User: The site on this bacterial methyltransferase type 11 domain-containing protein is mostly loops, with charged side chains lying among aromatic and aliphatic ones. How can an antibody Fv satisfy the polar groups while covering the greasy patches?

Target sequence: MHIKVGGYFLFNIEHPTFTAGVNEDWIYDENGKPKYWPIDNYYYTGERETNFLGQRVIKQHHTLTQILNPLIKCGFQIEAIEEAMPSADMMGMPGMCHEMRRPMMLLVKVKKV

Starting Fv: VH: QVQLVQSGAEVRKPGASVKVSCKASGDVGYYYMISWVRQAPGQGLEWMGSISHYYGILAYAQKFQGRVTITADESTSTAYMELSSLRSEDTAIYYCAREGRSGIFILSWGKGTLVTVSS VL: DIQMTQSPSTLSASIGDRVTITCRASEGISSYLAWYQQKPGKAPKLLIYKASTLVSGAPSRFSGSGSGTDFTLTISSLQPDDFATYYCQQSYSSTATFGGGTKLEIK

Predicted starting complex, target first:
């Protein structure tokens, strides 16, 4: 990444609690209601095979340490972190209330020092 | 409670088409799929295809490719299955089914719509 | 398409019996297998997913096992409510397939 001293870099990735999700899906009760989002094997990083919309997908799982600490060691200062959530006007959409129960995306803003 | 409300029973002649609706309500989460599964009298379950309300059609079973059209209307939370060129062996109960985000199992089923094809 | 072969097609058993039903895939499906219970005149109901995970609220007498091509549904002590038809389903491929079903009847 080519960043000048004083320059900013902003990136987003899937949140570690989301990529650590078992099957990247909820545990459902007997009526089909989301019960909770299970996280497992958080420290076993690397490739994970998951299912999304009936398709098998290979994704990467990294810990917060693996995402953030290398930036600090390479001379970046963390300026802001945002764990994205639905906007207020999205909260009326059916099922959107469950997107407040775990983050899907992590945004990080850094500055080269 | 998740509920899948299907349209009523249909009688058709061979060669006609039928369109079955499935209205989803309740609490499965934002990310889900609707699948269509049929069951002929005395027979097993037969998967027909799947659709996502935010991604569109996902897949059709090869057996029904060219005869089945699955659509969704996000504004009404309704999915539709249309089967054309009907034959007597298409007489069956047609279920809609709601799958979770991963699509690896069916969470809830509609009551089914009986479609009878007879001359 | 991945073919799912269930056996037996019909099983007669008595209350209290241990019952096993098998499902074989024509190729490896890892653990992407679900079991459904269907009673006459009703829609199917999910019982087990991902080969061995029992749905919340389902009776603990039901269990699933297996991976790859060979899978088993077990009822440890059969109850009157368990007489039904059972279906397995693979979700390994984008085009799901069901087994032919096993009708569990009272002896």

Advisor: It starts with heavy-chain CDR-H3 against the target's acidic Glu24 and Asp25 and the stretch from Asn51 to Gly54, while CDR-H1 reaches target Met93 and Met96. Numbering is sequential along each chain. Every structure and binding effect here comes from computation rather than measurement. Each candidate is compared with the parent, the best design so far.

User: What comes of heavy-chain p.Ser102Phe/p.Phe105Leu with light-chain p.Ser93Lys?

Advisor: This candidate is far inferior by the score, with no reliable pose. In the parent, heavy-chain Ser102 hydrogen-bonds to target Asp25 and Gly54, heavy-chain Phe105 rests on target Tyr28, and light-chain Ser93 grazes target Gly54. A ring may not fit where Ser102 sits, though the three replacements cannot be separated.

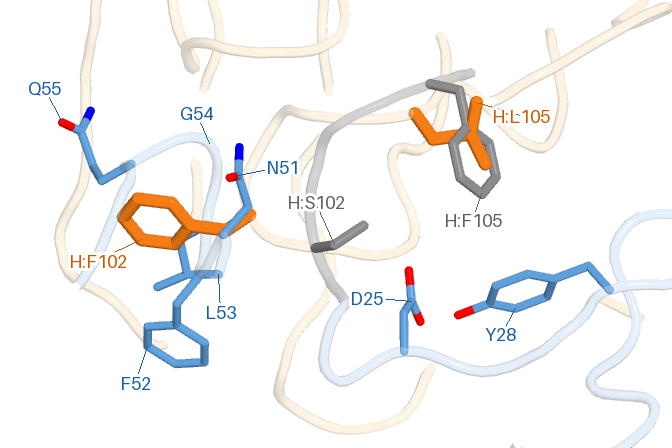
Heavy-chain p.Ser102Phe/p.Phe105Leu is overlaid on the parent's pose near target Asp25 and Tyr28, with old side chains gray, new ones orange and target residues blue. Here and below, any dashes link polar atoms that lie close in one sampled model; a bond that most other predictions lack is treated as absent in the text.

User: And light-chain p.Tyr32Met?

Advisor: It is predicted to be neutral. The CDR-L1 tyrosine hydrogen-bonds to target Asn51 and lies against target Arg56, whereas methionine only brushes Asn51. A new contact between heavy-chain Tyr31 and target Phe52 may offset the loss. The parent stays.

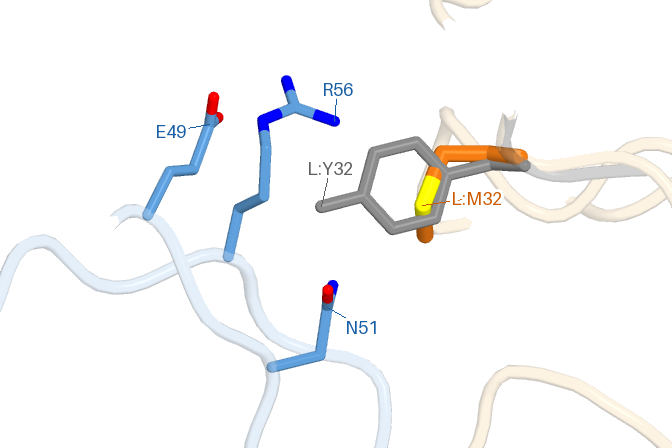
Light-chain p.Tyr32Met is shown with target Glu49, Asn51 and Arg56.

User: How about heavy-chain p.Gly29Asn/p.Gly100Asn with light-chain p.Tyr92Gln?

Advisor: That is a much poorer predicted binder, and it cannot be placed confidently. Both glycines lie close to target loops, where side chains might crowd the interface or alter the backbone's shape. Light-chain Tyr92 also gives up the ring that covers target Arg56. Any of these could be responsible.

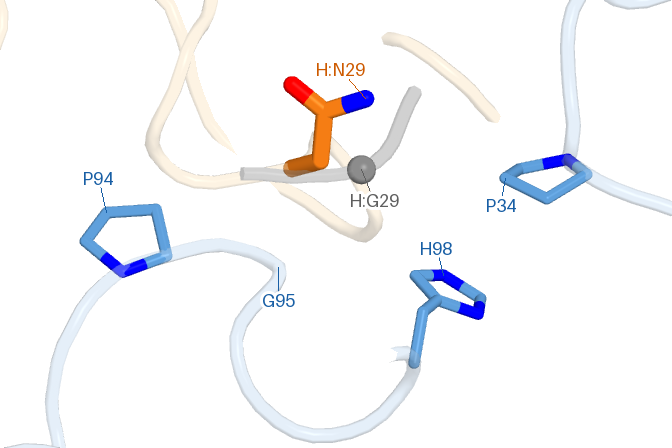
Heavy-chain p.Gly29Asn appears beside target Pro34, Pro94, Gly95 and His98.

User: What does heavy-chain p.Arg101Asp do?

Advisor: It is predicted to be strongly deleterious, leaving no dependable pose. This CDR-H3 arginine lies against target Phe18 and Phe52, forms a salt bridge with target Glu24 and hydrogen-bonds to its backbone. Aspartate probably lacks the reach, and brings negative charge to an already acidic loop.

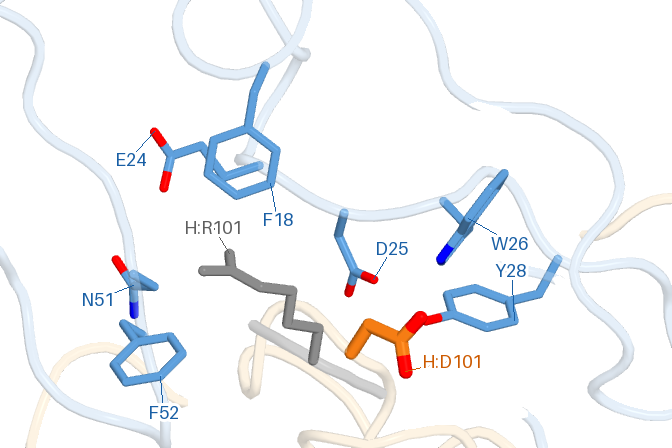
Heavy-chain p.Arg101Asp is overlaid on the parent's pose among target Phe18, Glu24, Asp25 and Phe52.

User: And heavy-chain p.Tyr54Arg/p.Tyr55Ala/p.Arg101Trp?

Advisor: By the score it is far inferior, with no trustworthy pose. In the parent's CDR-H2, Tyr54 skims target Phe52 and Leu53, and Tyr55 leans on Leu53. Losing heavy-chain Arg101 is a plausible cause, since rigid tryptophan cannot mimic its flexible, charged side chain, but the other replacements may contribute.

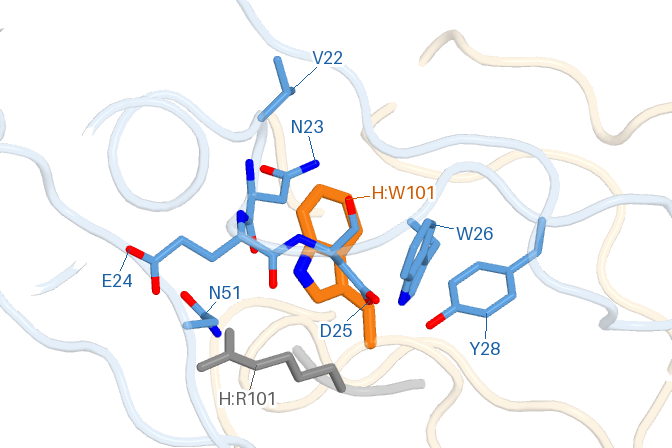
Heavy-chain p.Arg101Trp is overlaid on the parent's pose near target Glu24, Asp25 and Tyr28.

User: What about heavy-chain p.Val28Ile/p.Ser52Thr with light-chain p.Ser56Ile?

Advisor: This is a better predicted binder and becomes the parent. Heavy-chain Thr52 nestles against target Leu53, which serine only grazes. Light-chain Ile56 trades hydrogen bonds with target Glu30 and Lys35 for contact with target Ile27, while heavy-chain Ile28 stays peripheral. Extra nonpolar contact may explain the gain, though no single replacement can claim it.

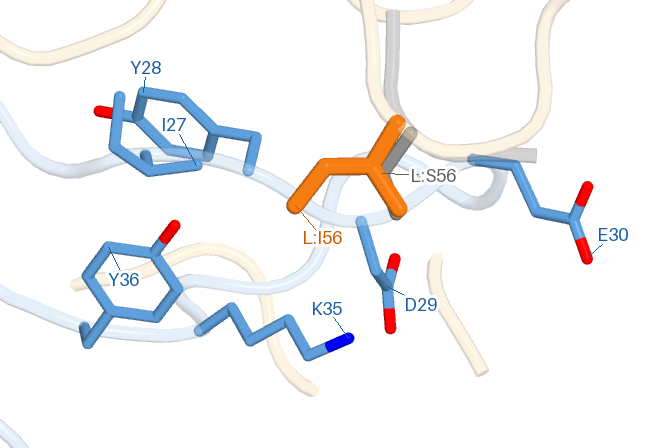
Light-chain p.Ser56Ile is shown with target Ile27, Glu30 and Lys35.

User: How does heavy-chain p.Tyr30Phe fare?

Advisor: The replacement is predicted to be beneficial and is carried forward. The CDR-H1 ring keeps target Met93 and Met96 and adds Gly95, while heavy-chain Tyr54 now reaches target Met93. This methionine-rich patch seems to suit a ring with no hydroxyl to desolvate.

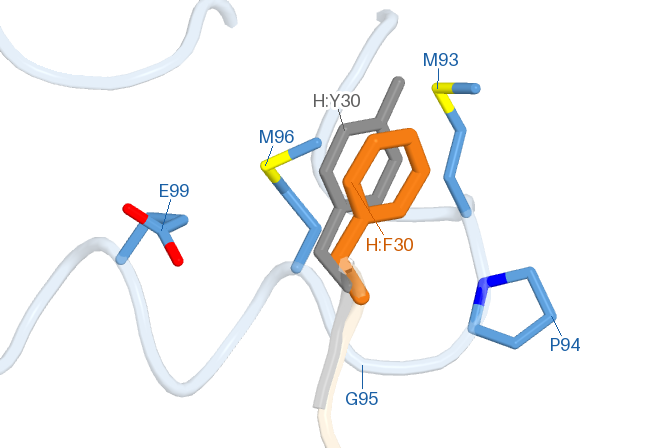
Heavy-chain p.Tyr30Phe appears beside target Met93, Gly95 and Met96.

User: And heavy-chain p.Leu107Arg?

Advisor: It is inferior by the score. Both side chains lie against target Tyr28, so the contacts do not explain the drop. Perhaps a charge is costly at this spot in CDR-H3.

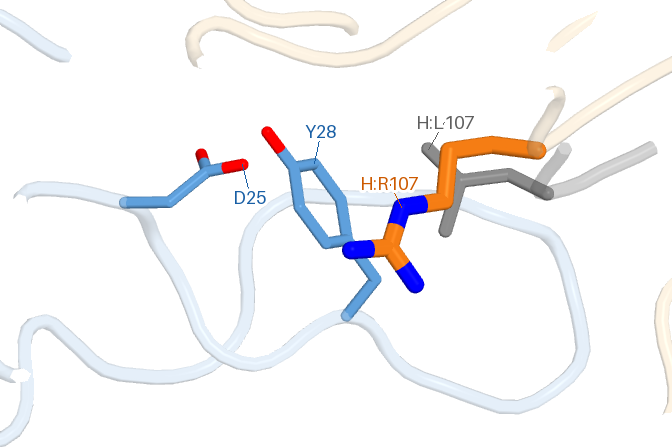
Heavy-chain p.Leu107Arg is shown with target Asp25 and Tyr28.

User: What happens with heavy-chain p.Asp27Glu/p.Phe30Tyr and light-chain p.Tyr49Trp?

Advisor: The result is a poorer predicted binder. Heavy-chain Glu27 keeps the salt bridge to target Lys33 but loses the hydrogen bond to target His98. Heavy-chain Tyr30 restores the hydroxyl, and heavy-chain Tyr54 leaves target Met93. The light-chain framework tryptophan, like the tyrosine, hardly meets the target. The decline fits a preference for heavy-chain Phe30 without isolating it.

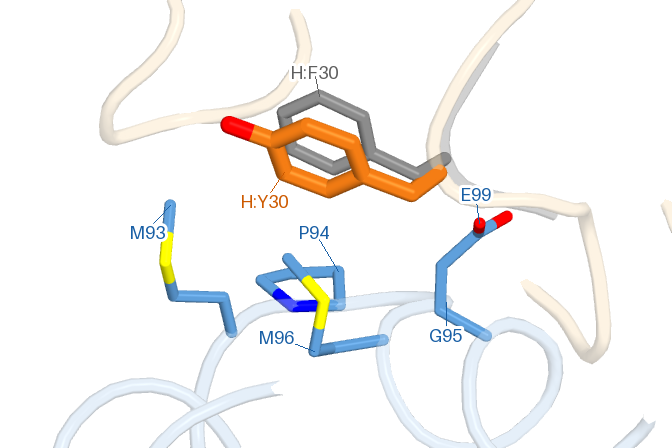
Heavy-chain p.Phe30Tyr appears with target Met93, Gly95 and Met96.

User: And heavy-chain p.Tyr31Leu/p.Tyr32Ala/p.Phe105Lys?

Advisor: Together they are predicted to be highly deleterious, and the pose becomes uncertain. In the parent, heavy-chain Tyr31 contacts target Phe52 and Glu99, while heavy-chain Tyr32 and Phe105 only skim the target. Removing three rings might undermine the CDR loops' own structure as well.

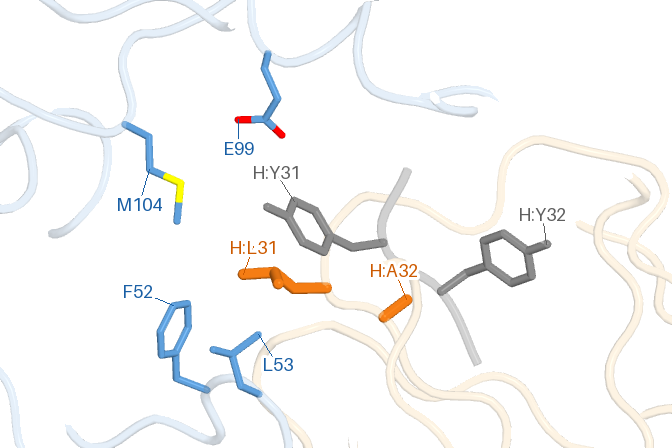
Heavy-chain p.Tyr31Leu/p.Tyr32Ala is shown near target Phe52, Leu53 and Glu99.

User: What does heavy-chain p.Ser102Tyr give?

Advisor: A much poorer predicted binder, with no credible pose. The serine sits against target Asp25 and Asn51, hydrogen-bonding to Asp25 and pairing its backbone with target Leu53 and Gly54. Tyrosine has a hydroxyl too, but its ring probably cannot fit, consistent with the earlier phenylalanine candidate.

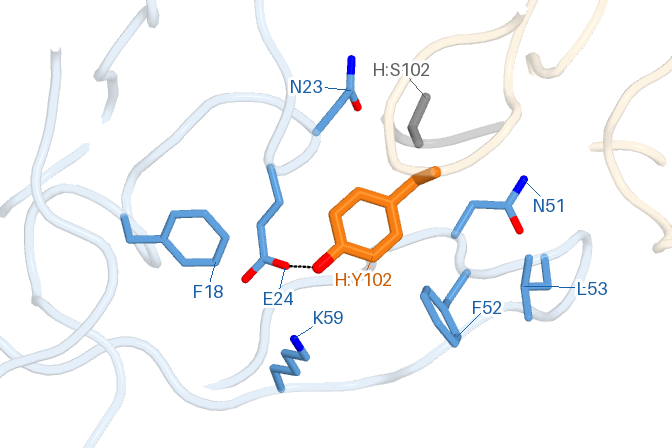
Heavy-chain p.Ser102Tyr appears among target Asn23, Glu24, Asn51 and Leu53.

User: How about heavy-chain p.Asp27Asn?

Advisor: The two are about level by the score, so the parent stays. Asparagine loses the salt bridge to target Lys33 but still touches it and keeps the hydrogen bond to target His98. The charge therefore seems dispensable.

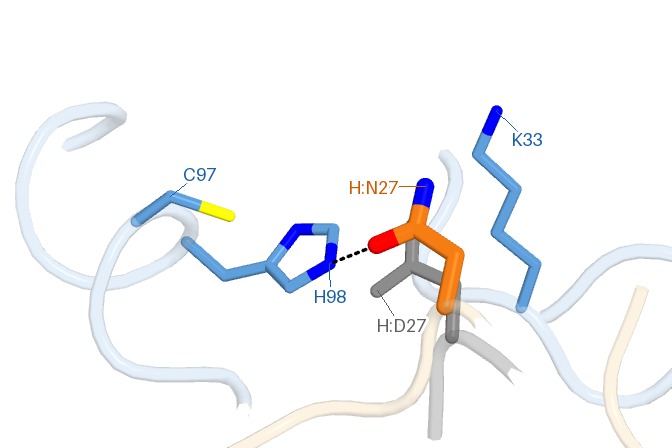
Heavy-chain p.Asp27Asn is shown with target Lys33 and His98.

User: And heavy-chain p.Tyr31Ala?

Advisor: This one is predicted to be deleterious. Alanine still touches target Phe52 but no longer reaches target Glu99, and heavy-chain Tyr54 loses target Met93. The ring probably fills space that a methyl cannot, and new contacts from light-chain Ile56 do not make up for it.

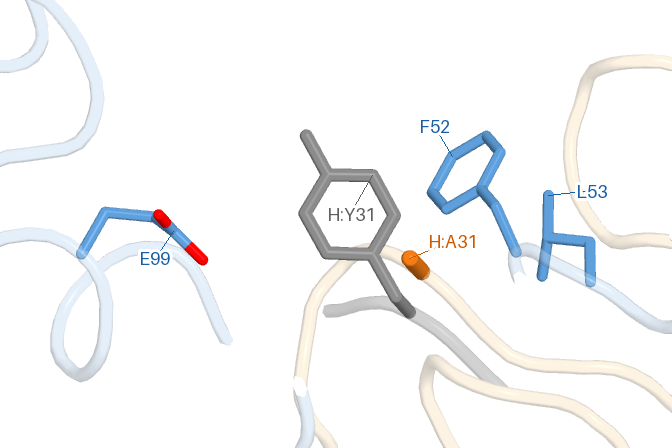
Heavy-chain p.Tyr31Ala appears beside target Phe52, Leu53 and Glu99.

User: What of heavy-chain p.Arg98Gly/p.Gly100Phe with light-chain p.Tyr92Arg?

Advisor: The candidate is far inferior by the score and has no convincing pose. Glycine cannot supply heavy-chain Arg98's hydrogen bond to the target Gly32 backbone. Heavy-chain Phe100 may crowd target Asp25 and Tyr28, and light-chain Arg92 could repel target Arg56. Their shares are unknown.

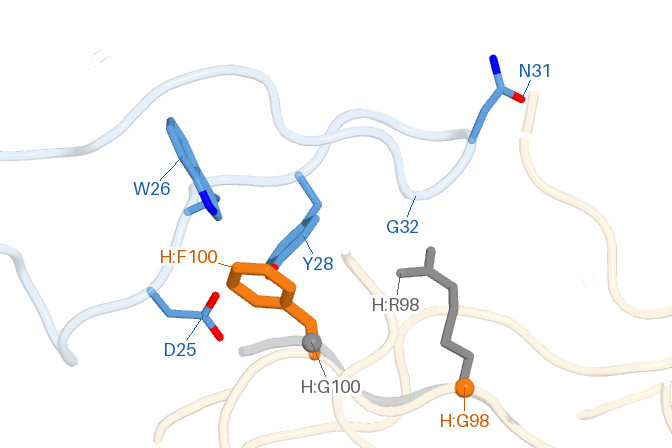
Heavy-chain p.Arg98Gly/p.Gly100Phe is overlaid on the parent's pose near target Asp25, Tyr28 and Gly32.

User: And heavy-chain p.Met33Val/p.Tyr54Arg/p.Glu99Ser?

Advisor: This set is superior by the score and becomes the parent. Heavy-chain Val33 contacts target Leu53 as methionine does, heavy-chain Arg54 only brushes target Met93 where tyrosine rests on it, and neither residue at heavy-chain 99 has a lasting target contact. The contacts leave the gain unexplained, though removing a negative charge near an acidic loop might help. Arg54 is evidently tolerated here, despite belonging to an earlier poor candidate.

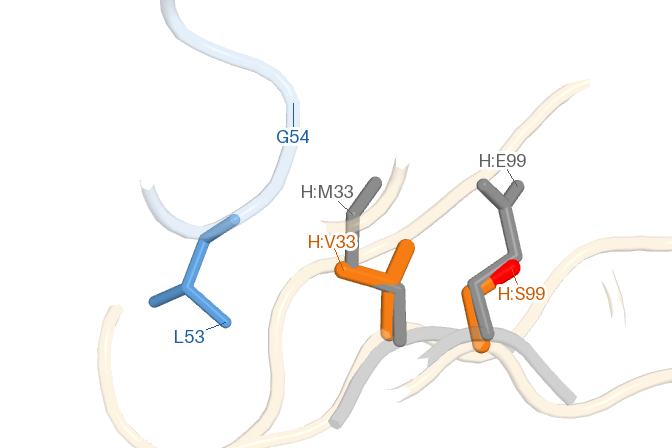
Heavy-chain p.Met33Val/p.Glu99Ser is shown with target Leu53 and Gly54.

User: How do heavy-chain p.Arg101Asn/p.Ser102Ala and light-chain p.Tyr92Asn fare?

Advisor: They make a much poorer predicted binder. Backbone hydrogen bonds largely survive, but heavy-chain Asn101 misses target Phe18 and Trp37, and heavy-chain Ala102 loses the side-chain hydrogen bond to target Asp25. Light-chain Asn92 hydrogen-bonds to target Arg56 without covering it. Backbone pairing alone appears insufficient, whichever loss matters most.

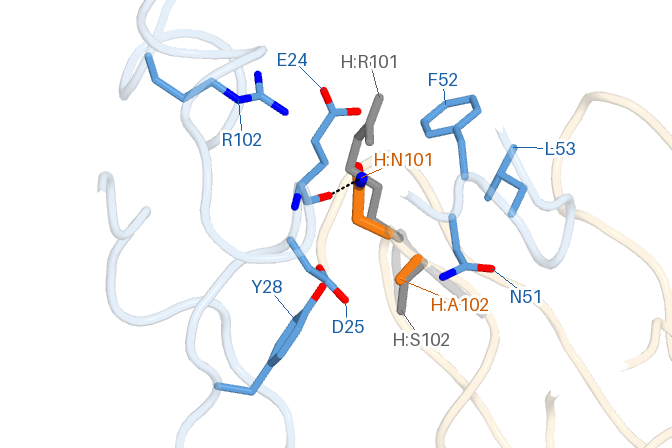
Heavy-chain p.Arg101Asn/p.Ser102Ala appears among target Glu24, Asp25, Asn51 and Phe52.

User: And light-chain p.Tyr92Phe?

Advisor: It is predicted to be neutral, and the parent stays. Either CDR-L3 ring lies against target Arg56 with the backbone hydrogen bond intact, so the hydroxyl seems to add little.

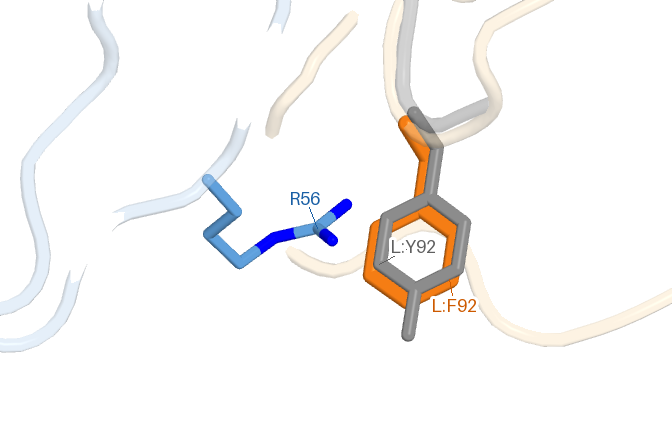
Light-chain p.Tyr92Phe is shown with target Arg56.

User: Which design is best overall?

Advisor: The one carrying heavy-chain p.Val28Ile/p.Tyr30Phe/p.Met33Val/p.Ser52Thr/p.Tyr54Arg/p.Glu99Ser and light-chain p.Ser56Ile. It is a far better predicted binder than the start, with a confidently modelled interface.

Final Fv: VH: QVQLVQSGAEVRKPGASVKVSCKASGDIGFYYVISWVRQAPGQGLEWMGSITHRYGILAYAQKFQGRVTITADESTSTAYMELSSLRSEDTAIYYCARSGRSGIFILSWGKGTLVTVSS VL: DIQMTQSPSTLSASIGDRVTITCRASEGISSYLAWYQQKPGKAPKLLIYKASTLVIGAPSRFSGSGSGTDFTLTISSLQPDDFATYYCQQSYSSTATFGGGTKLEIK

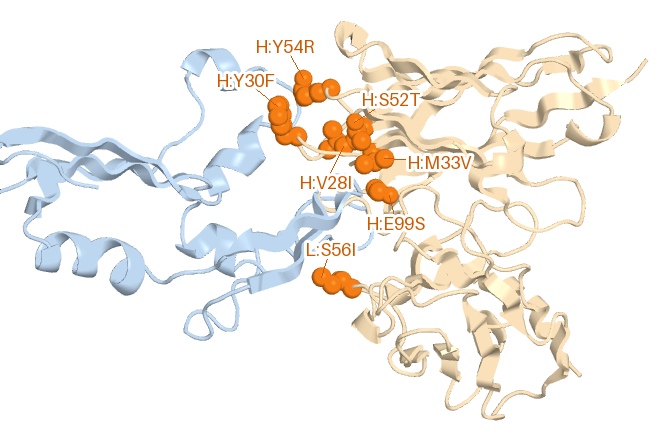
The final complex shows the target in pale blue, the binder in pale orange and side chains that differ from the start as orange spheres.

User: What does this target want from a binder?

Advisor: The predictions favor a CDR-H3 anchor. Heavy-chain Arg101 reaches target Phe18, Trp37, Phe52 and the Glu24 backbone, while small, polar Ser102 hydrogen-bonds to target Asp25. Around it they favor phenylalanine at heavy-chain 30 on the methionine patch, tyrosine over alanine at heavy-chain 31, and leucine over arginine at heavy-chain 107.

Heavy-chain Val33 and Thr52 on target Leu53, and light-chain Ile56 on target Ile27, are supported only as parts of combinations. Light-chain 92 accepts either tyrosine or phenylalanine against target Arg56, heavy-chain 27 needs no charge, and light-chain 32 tolerates methionine.

The predictions argue against an acid at heavy-chain 101 and a ring at heavy-chain 102. Less certainly, they also discourage other replacements of heavy-chain Arg101, enlarging heavy-chain Gly100, and removing several aromatic side chains at once.